# Mutating a helical minibinder against ribosomal protein bS18

Target, the small ribosomal subunit protein bS18 from Actinomycetes: MPSERRTRDRKPPRRFANPLGEADHVDYKDVDLLRRFLSEKGKIRSRRVTRITARQQRLVAAAVKNAREMALLPYPGPHSGR

Starting binder, 85 residues: SEEEKRRKKLDELFLALARVVRKQPKARKETRDLLLKYQKKPKTKKGAKKTAKSLKKIYDRYQKKYHDDSKDAREFKRRLKKVLQ

Folding the sequences together gives this model.
Amino acid sequence: MPSERRTRDRKPPRRFANPLGEADHVDYKDVDLLRRFLSEKGKIRSRRVTRITARQQRLVAAAVKNAREMALLPYPGPHSGR
Amino acid sequence: SEEEKRRKKLDELFLALARVVRKQPKARKETRDLLLKYQKKPKTKKGAKKTAKSLKKIYDRYQKKYHDDSKDAREFKRRLKKVLQ
């Protein structure tokens, strides 16, 4: 490549890469990753937003359940009244 | 790798303890805090055993009080043995 013309100047179409790529497991300890799949209320976001496969969605759900069990992530938003 | 295998065994050991102590807020918090403390440490064999011994202390204190003979308690002991060997 003659002088790396930075790819920053060429913007590809709005094609969202799957943030998990080809992953076939999800680590429950990776709370920063898991939070990207949760809403502000702590609910798992829909696949429409996350752009992951159905299989990966199930893996994320399982990891989130484990993380909640470990008290690393909240359960879906408590109602007010607290 | 051997480090990855040790890390996975520890991950499962933490979950197993969380299931044992889930109704006991103090023990749950201790287990969580221990996980956060050791999450970034190298998973050497000595480090893994040290972590497992700390989990055992939480479990033993819990068992002195509750004498839990559940499947979850037996599963934790089984996994603990594997890490300590």

The site on the target combined a helical patch (Asn66, Glu69 and Met70) with neighbouring loop residues (Asp27, Tyr28, Lys29, Ala71 and Leu72). Every structure and outcome described here was computed, and none was measured.

The binder met this site with two helices. On helix 1, Asp11 lay against the target's Tyr28 and Lys29, Phe14 and Leu15 shared Met70, and Arg19 paired with Glu69. Helix 2 contributed Arg28, Arg32, Leu35, Leu36 and Gln39. Each mutant was made from the best design so far, called the reference, and compared with it.

## A18I

A18I gave a predicted loss. Ala18, on binder helix 1, had only grazed the target's Glu69 and Met70, and isoleucine packed against both. However, the binder's Phe14 lost Met70, Asp11 stopped packing on Tyr28, and Gln39 lost its hydrogen bond to the Lys29 backbone. The branched side chain probably made room for itself at its neighbours' expense.

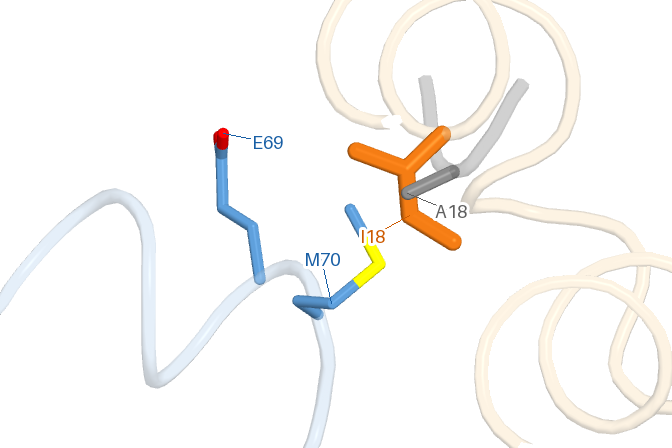
A18I beside the target's Glu69 and Met70, with the old side chain in gray, the new one in orange and target residues in blue. Here and below, any dashes link polar atoms that lie close in one sampled model; some don't hold up in repeat predictions, and the text doesn't count them.

## R7E, L15M and R19K

Together, R7E, L15M and R19K were inferior by the score. On helix 1, Glu7 gained a salt bridge to the target's Lys29 but came near the like-charged Asp27. Met15 kept the leucine's contacts and added Glu69. Lys19 hardly reached Glu69, giving up the arginine's salt bridge, and the binder's Arg28 lost its bond to the target's Arg68 backbone. The missing salt bridge was a plausible cause, though the mutations could not be separated.

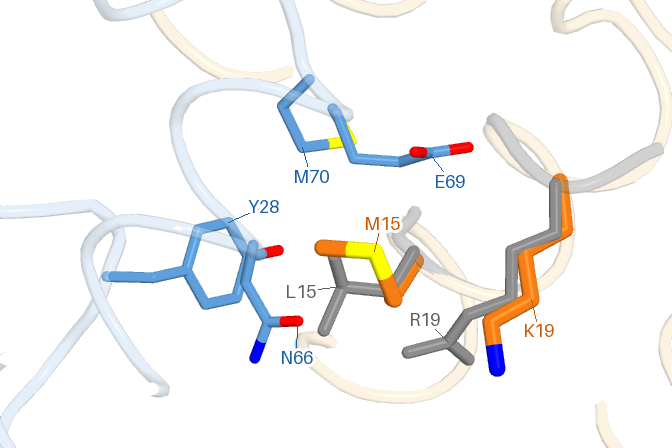
L15M and R19K with the target's Tyr28, Asn66, Glu69 and Met70.

## D11E

A predicted loss followed D11E. Like aspartate, the glutamate formed a salt bridge with the target's Lys29 and a backbone hydrogen bond to Tyr28, but it no longer packed on Lys29. The binder's Ala18 gained Met70, while Leu35 lost Leu72 and Gln39 lost its hydrogen bond. Keeping the charge was not enough, which suggested that length mattered too.

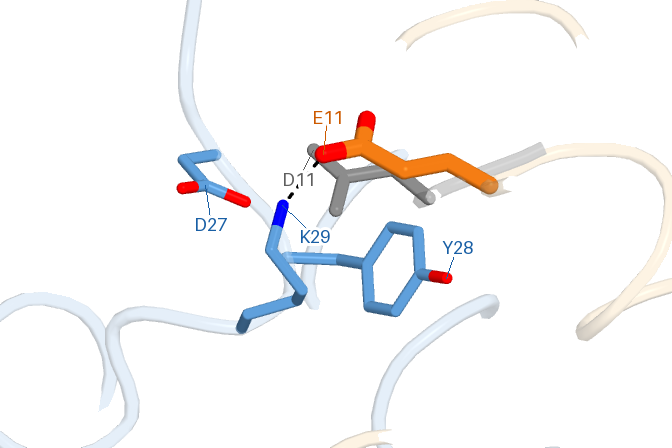
D11E with the target's Asp27, Tyr28 and Lys29.

## D72H

D72H was superior by the score and became the reference. This position, on binder helix 4, made no steady target contact with either side chain. Elsewhere, the binder's Arg19 gained a hydrogen bond to the target's Asn66. Any benefit was presumably indirect, and the contacts did not show how it arose.

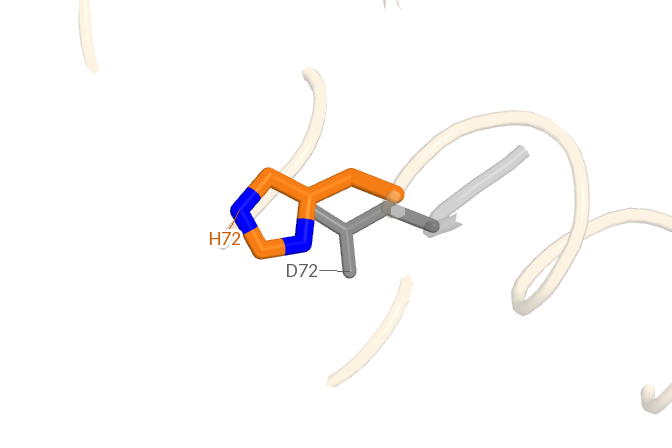
D72H on the binder, with no target residue close enough to be drawn.

## L15A, L36I and Q39F

Combining L15A, L36I and Q39F brought a large predicted loss, and the binder could no longer be placed with confidence. In the reference, Leu15 packed on the target's Tyr28, Asn66 and Met70, Leu36 brushed Leu72, and Gln39 lay along Lys29 and bonded to its backbone. Alanine would remove much of the hydrophobic surface at position 15, but the other mutations may have contributed.

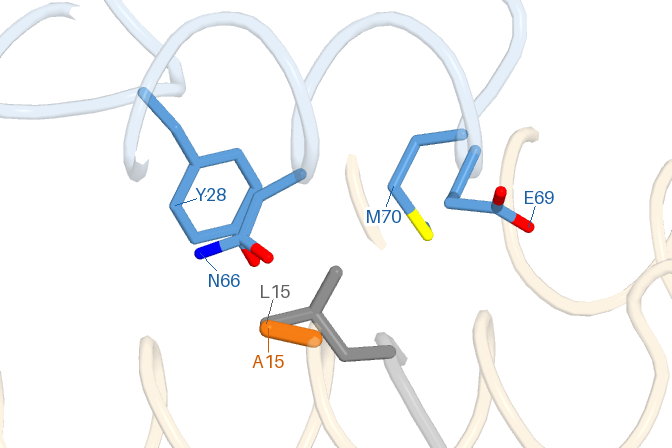
L15A with the target's Tyr28, Asn66, Glu69 and Met70.

## R19L

R19L was far inferior by the score. The binder's Arg19 had held the target's Glu69 by a salt bridge and Asn66 by a hydrogen bond. A leucine side chain can do neither, which probably explained why no reliable binding arrangement emerged.

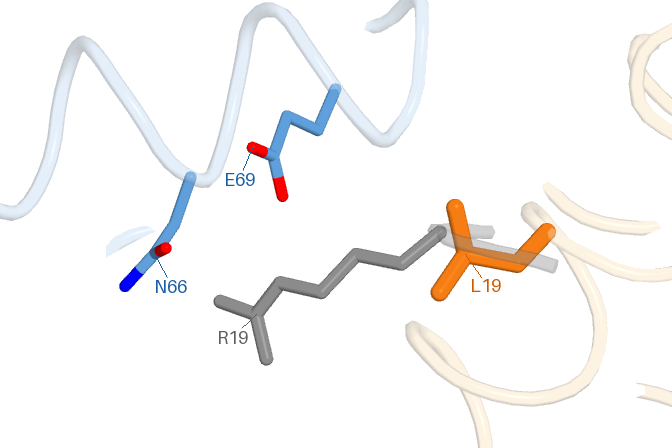
R19L with the target's Asn66 and Glu69.

## D11E, R19F and L35N

The mutant carrying D11E, R19F and L35N showed a large predicted loss, with its position on the target left uncertain. It repeated the unfavourable glutamate and removed the charge facing the target's Glu69. It also put a polar amide where Leu35, on helix 2, had packed against Lys29, Met70 and Leu72. The cost of L35N itself remained unknown.

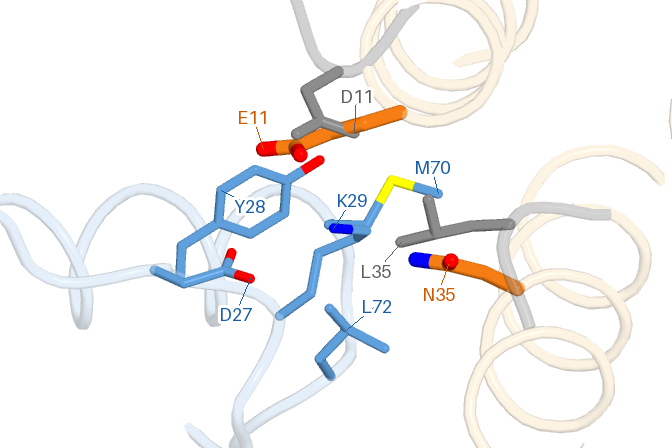
D11E and L35N with the target's Asp27, Tyr28, Lys29, Met70 and Leu72.

## D11Y

By the score, D11Y was inferior to the reference. Tyrosine kept the backbone hydrogen bond to the target's Tyr28 and the packing on Lys29, but lost the salt bridge and the packing on Tyr28. Escaping the like charge of Asp27, with the binder's Ala18 also settling on Met70, apparently did not compensate.

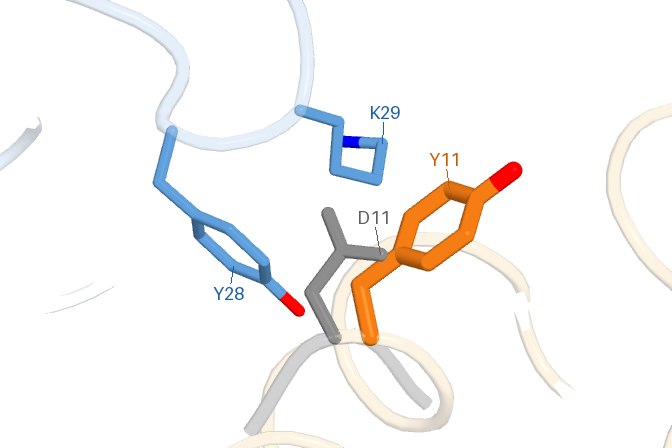
D11Y with the target's Tyr28 and Lys29.

## R19S

R19S produced a large predicted loss. Serine still hydrogen-bonded to the target's Glu69, but the salt bridge and the bond to Asn66 were gone. Taken with R19L, this suggested that the position needed arginine's reach and charge, and that polarity alone fell short.

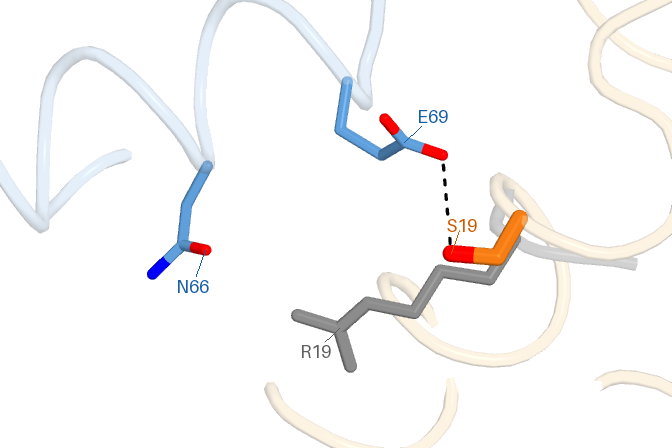
R19S with the target's Asn66 and Glu69.

## L36F

L36F came out as a predicted loss. Leu36, on binder helix 2, had only skimmed the target's Leu72, whereas phenylalanine packed against it. No other contact was lost, so the contacts did not explain the result.

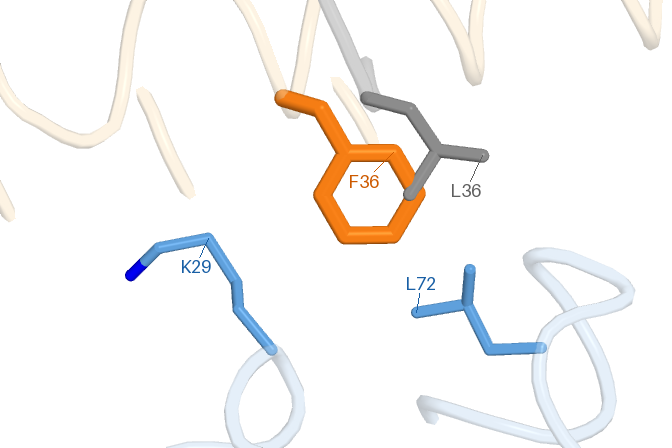
L36F with the target's Lys29 and Leu72.

## Q39M

Q39M yielded a predicted gain and was carried forward. On helix 2, methionine gave up the glutamine's hydrogen bond to the target's Lys29 backbone but kept the packing on that residue. Lysine has a long hydrocarbon stem beneath its charged tip, and a nonpolar neighbour may have suited that stem better than an amide did.

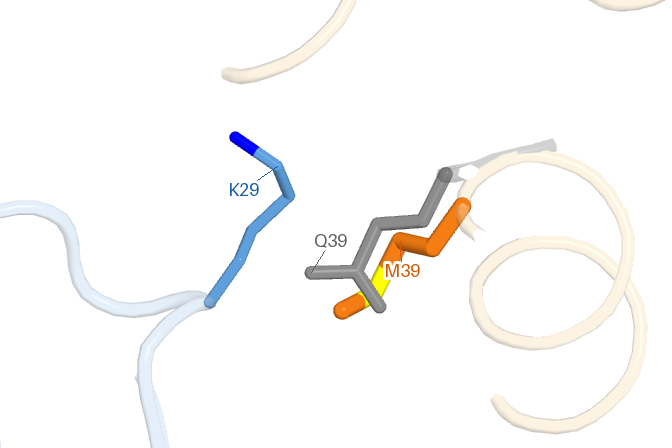
Q39M with the target's Lys29.

## D11V

With D11V the predicted loss was large, and no dependable placement of the binder remained. Valine cannot form a salt bridge with the target's Lys29, and its branching near the backbone is unfavourable in a helix. Tyrosine had also removed the charge at less cost, so shape probably added to the damage.

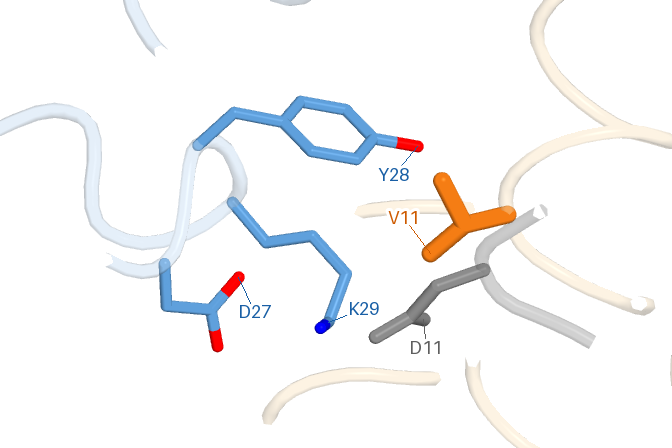
D11V with the target's Asp27, Tyr28 and Lys29.

## L15Q, R32V and M39W

L15Q, R32V and M39W together were far inferior by the score, leaving no trustworthy model of the interface. They made the side chain facing the target's Tyr28 and Met70 polar, shortened the one lying across Ala71 and Leu72, and enlarged the one beside Lys29. This mutant alone could not apportion the loss.

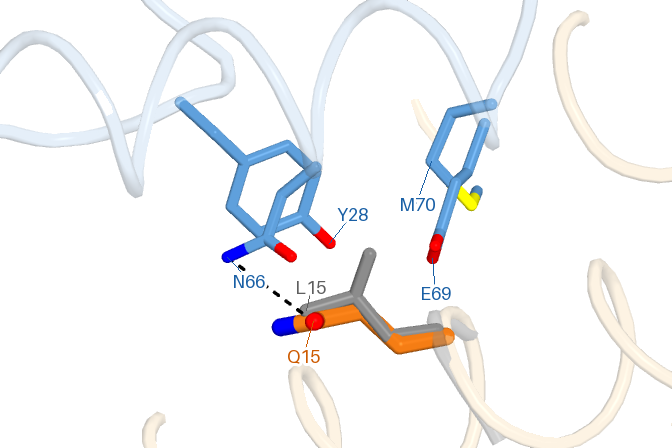
L15Q with the target's Tyr28, Asn66, Glu69 and Met70.

## F14M, A18I and R28A

A large predicted loss came with F14M, A18I and R28A. Phe14 had packed on the target's Met70, but methionine only brushed it and Tyr28. Ile18 packed on Met70, as Ala18 did in the reference. Ala28 lost the arginine's bond to the target's Arg68 backbone and made no steady contact. The binder's Arg32 picked up Met70 and the Glu69 backbone, apparently too little to offset the combined changes.

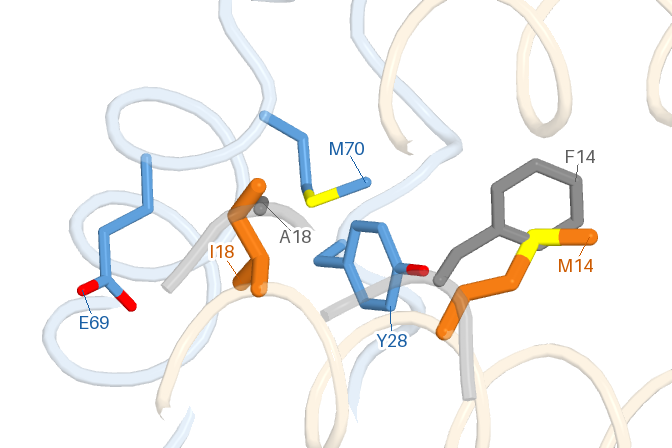
A18I and F14M with the target's Tyr28, Glu69 and Met70.

## L10M, Q24H and R28L

The combination of L10M, Q24H and R28L was superior by the score and became the reference. Position 10 on helix 1 and position 24 in a loop had no steady target contact before or after. On helix 2, Leu28 traded the arginine's bond to the target's Arg68 backbone for packing on Ala71, while Leu35 lost Leu72. The new hydrophobic contact was a reasonable explanation, but no mutant isolated it.

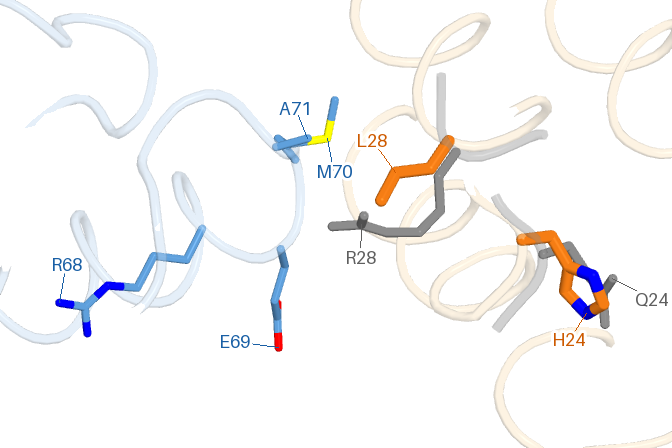
R28L and Q24H with the target's Arg68, Glu69, Met70 and Ala71.

## M39W

On its own, M39W gave a predicted loss. Tryptophan packed on the target's Lys29 just as methionine had, so the contacts offered no clear reason. The rigid ring may have fitted the lysine stem less well than an aliphatic chain.

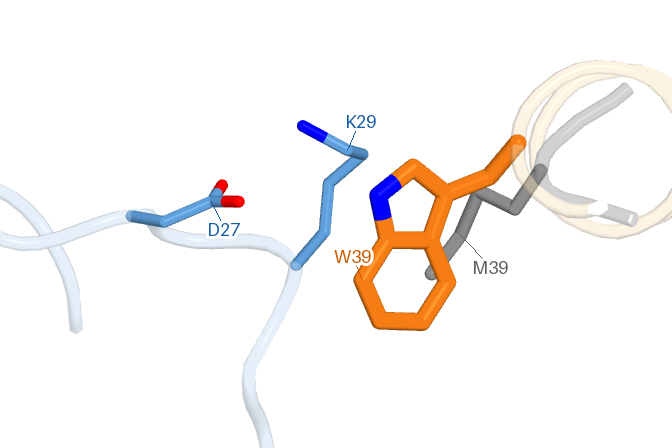
M39W with the target's Asp27 and Lys29.

## L15Q

L15Q alone was far inferior by the score. Glutamine kept the packing on the target's Asn66 and Met70 and added hydrogen bonds to Glu69 and the Asn66 backbone. It lost Tyr28, however, and the binder's Phe14 came away from Met70. The polar bonds seemed a poor exchange for hydrophobic packing, and this mutation could have accounted for much of the earlier triple mutant's loss.

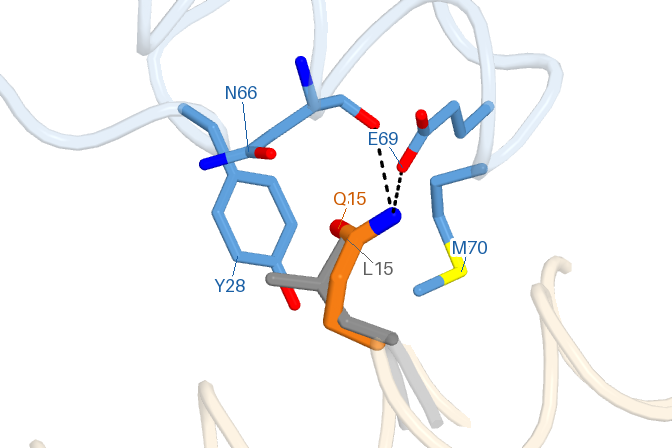
L15Q with the target's Tyr28, Asn66, Glu69 and Met70.

## M39I

M39I left the score essentially unchanged, and methionine was retained. Isoleucine likewise packed on the target's Lys29, consistent with a preference for a medium-sized nonpolar side chain.

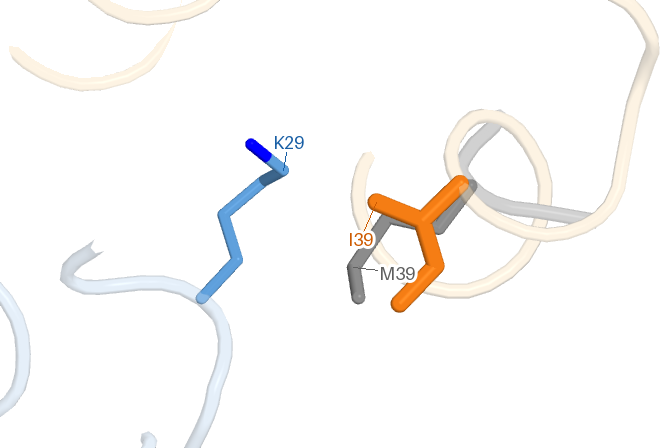
M39I with the target's Lys29.

## The final design

The best design carried L10M, Q24H, R28L, Q39M and D72H. It showed a large predicted gain over the start, and its interface was modelled with confidence.

Final sequence: SEEEKRRKKMDELFLALARVVRKHPKALKETRDLLLKYMKKPKTKKGAKKTAKSLKKIYDRYQKKYHDDSKHAREFKRRLKKVLQ

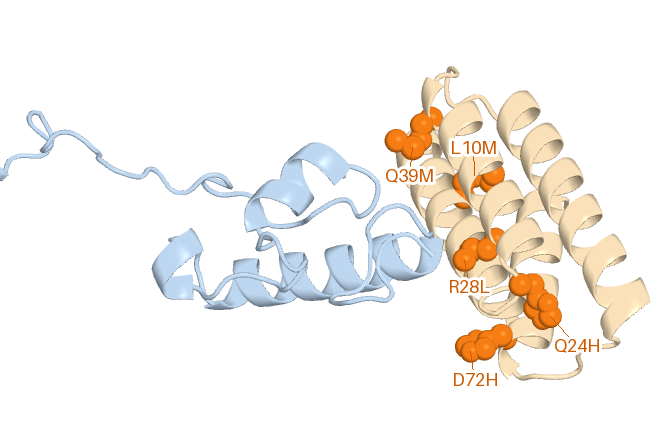
The whole final complex, with the target in pale blue, the binder in pale orange and the side chains that differ from the start as orange spheres.

## What this target wants from a binder

The predictions favoured keeping Asp11, Leu15 and Arg19 on binder helix 1. Position 11 needed a short acid against the target's Tyr28 and Lys29, position 15 a hydrophobic side chain spanning Tyr28 and Met70, and position 19 a long, positive one reaching Glu69 and Asn66. The binder's Phe14 and small Ala18 completed the packing around Met70.

On helix 2, the predictions favoured methionine or isoleucine at position 39 against the target's Lys29 and, less certainly, leucine at position 28 against Ala71. The binder's Arg32 covered Ala71 and Leu72, and Leu35 covered Lys29 and Met70, though neither was tested alone. Histidine at binder position 72 was favoured without touching the target.

The changes to avoid, by these predictions, were replacing Asp11 or Arg19, making position 15 polar, and adding bulk with isoleucine at 18, phenylalanine at 36 or tryptophan at 39. New contacts did not by themselves bring a predicted gain, particularly when they disturbed the packing around the target's Tyr28 and Met70.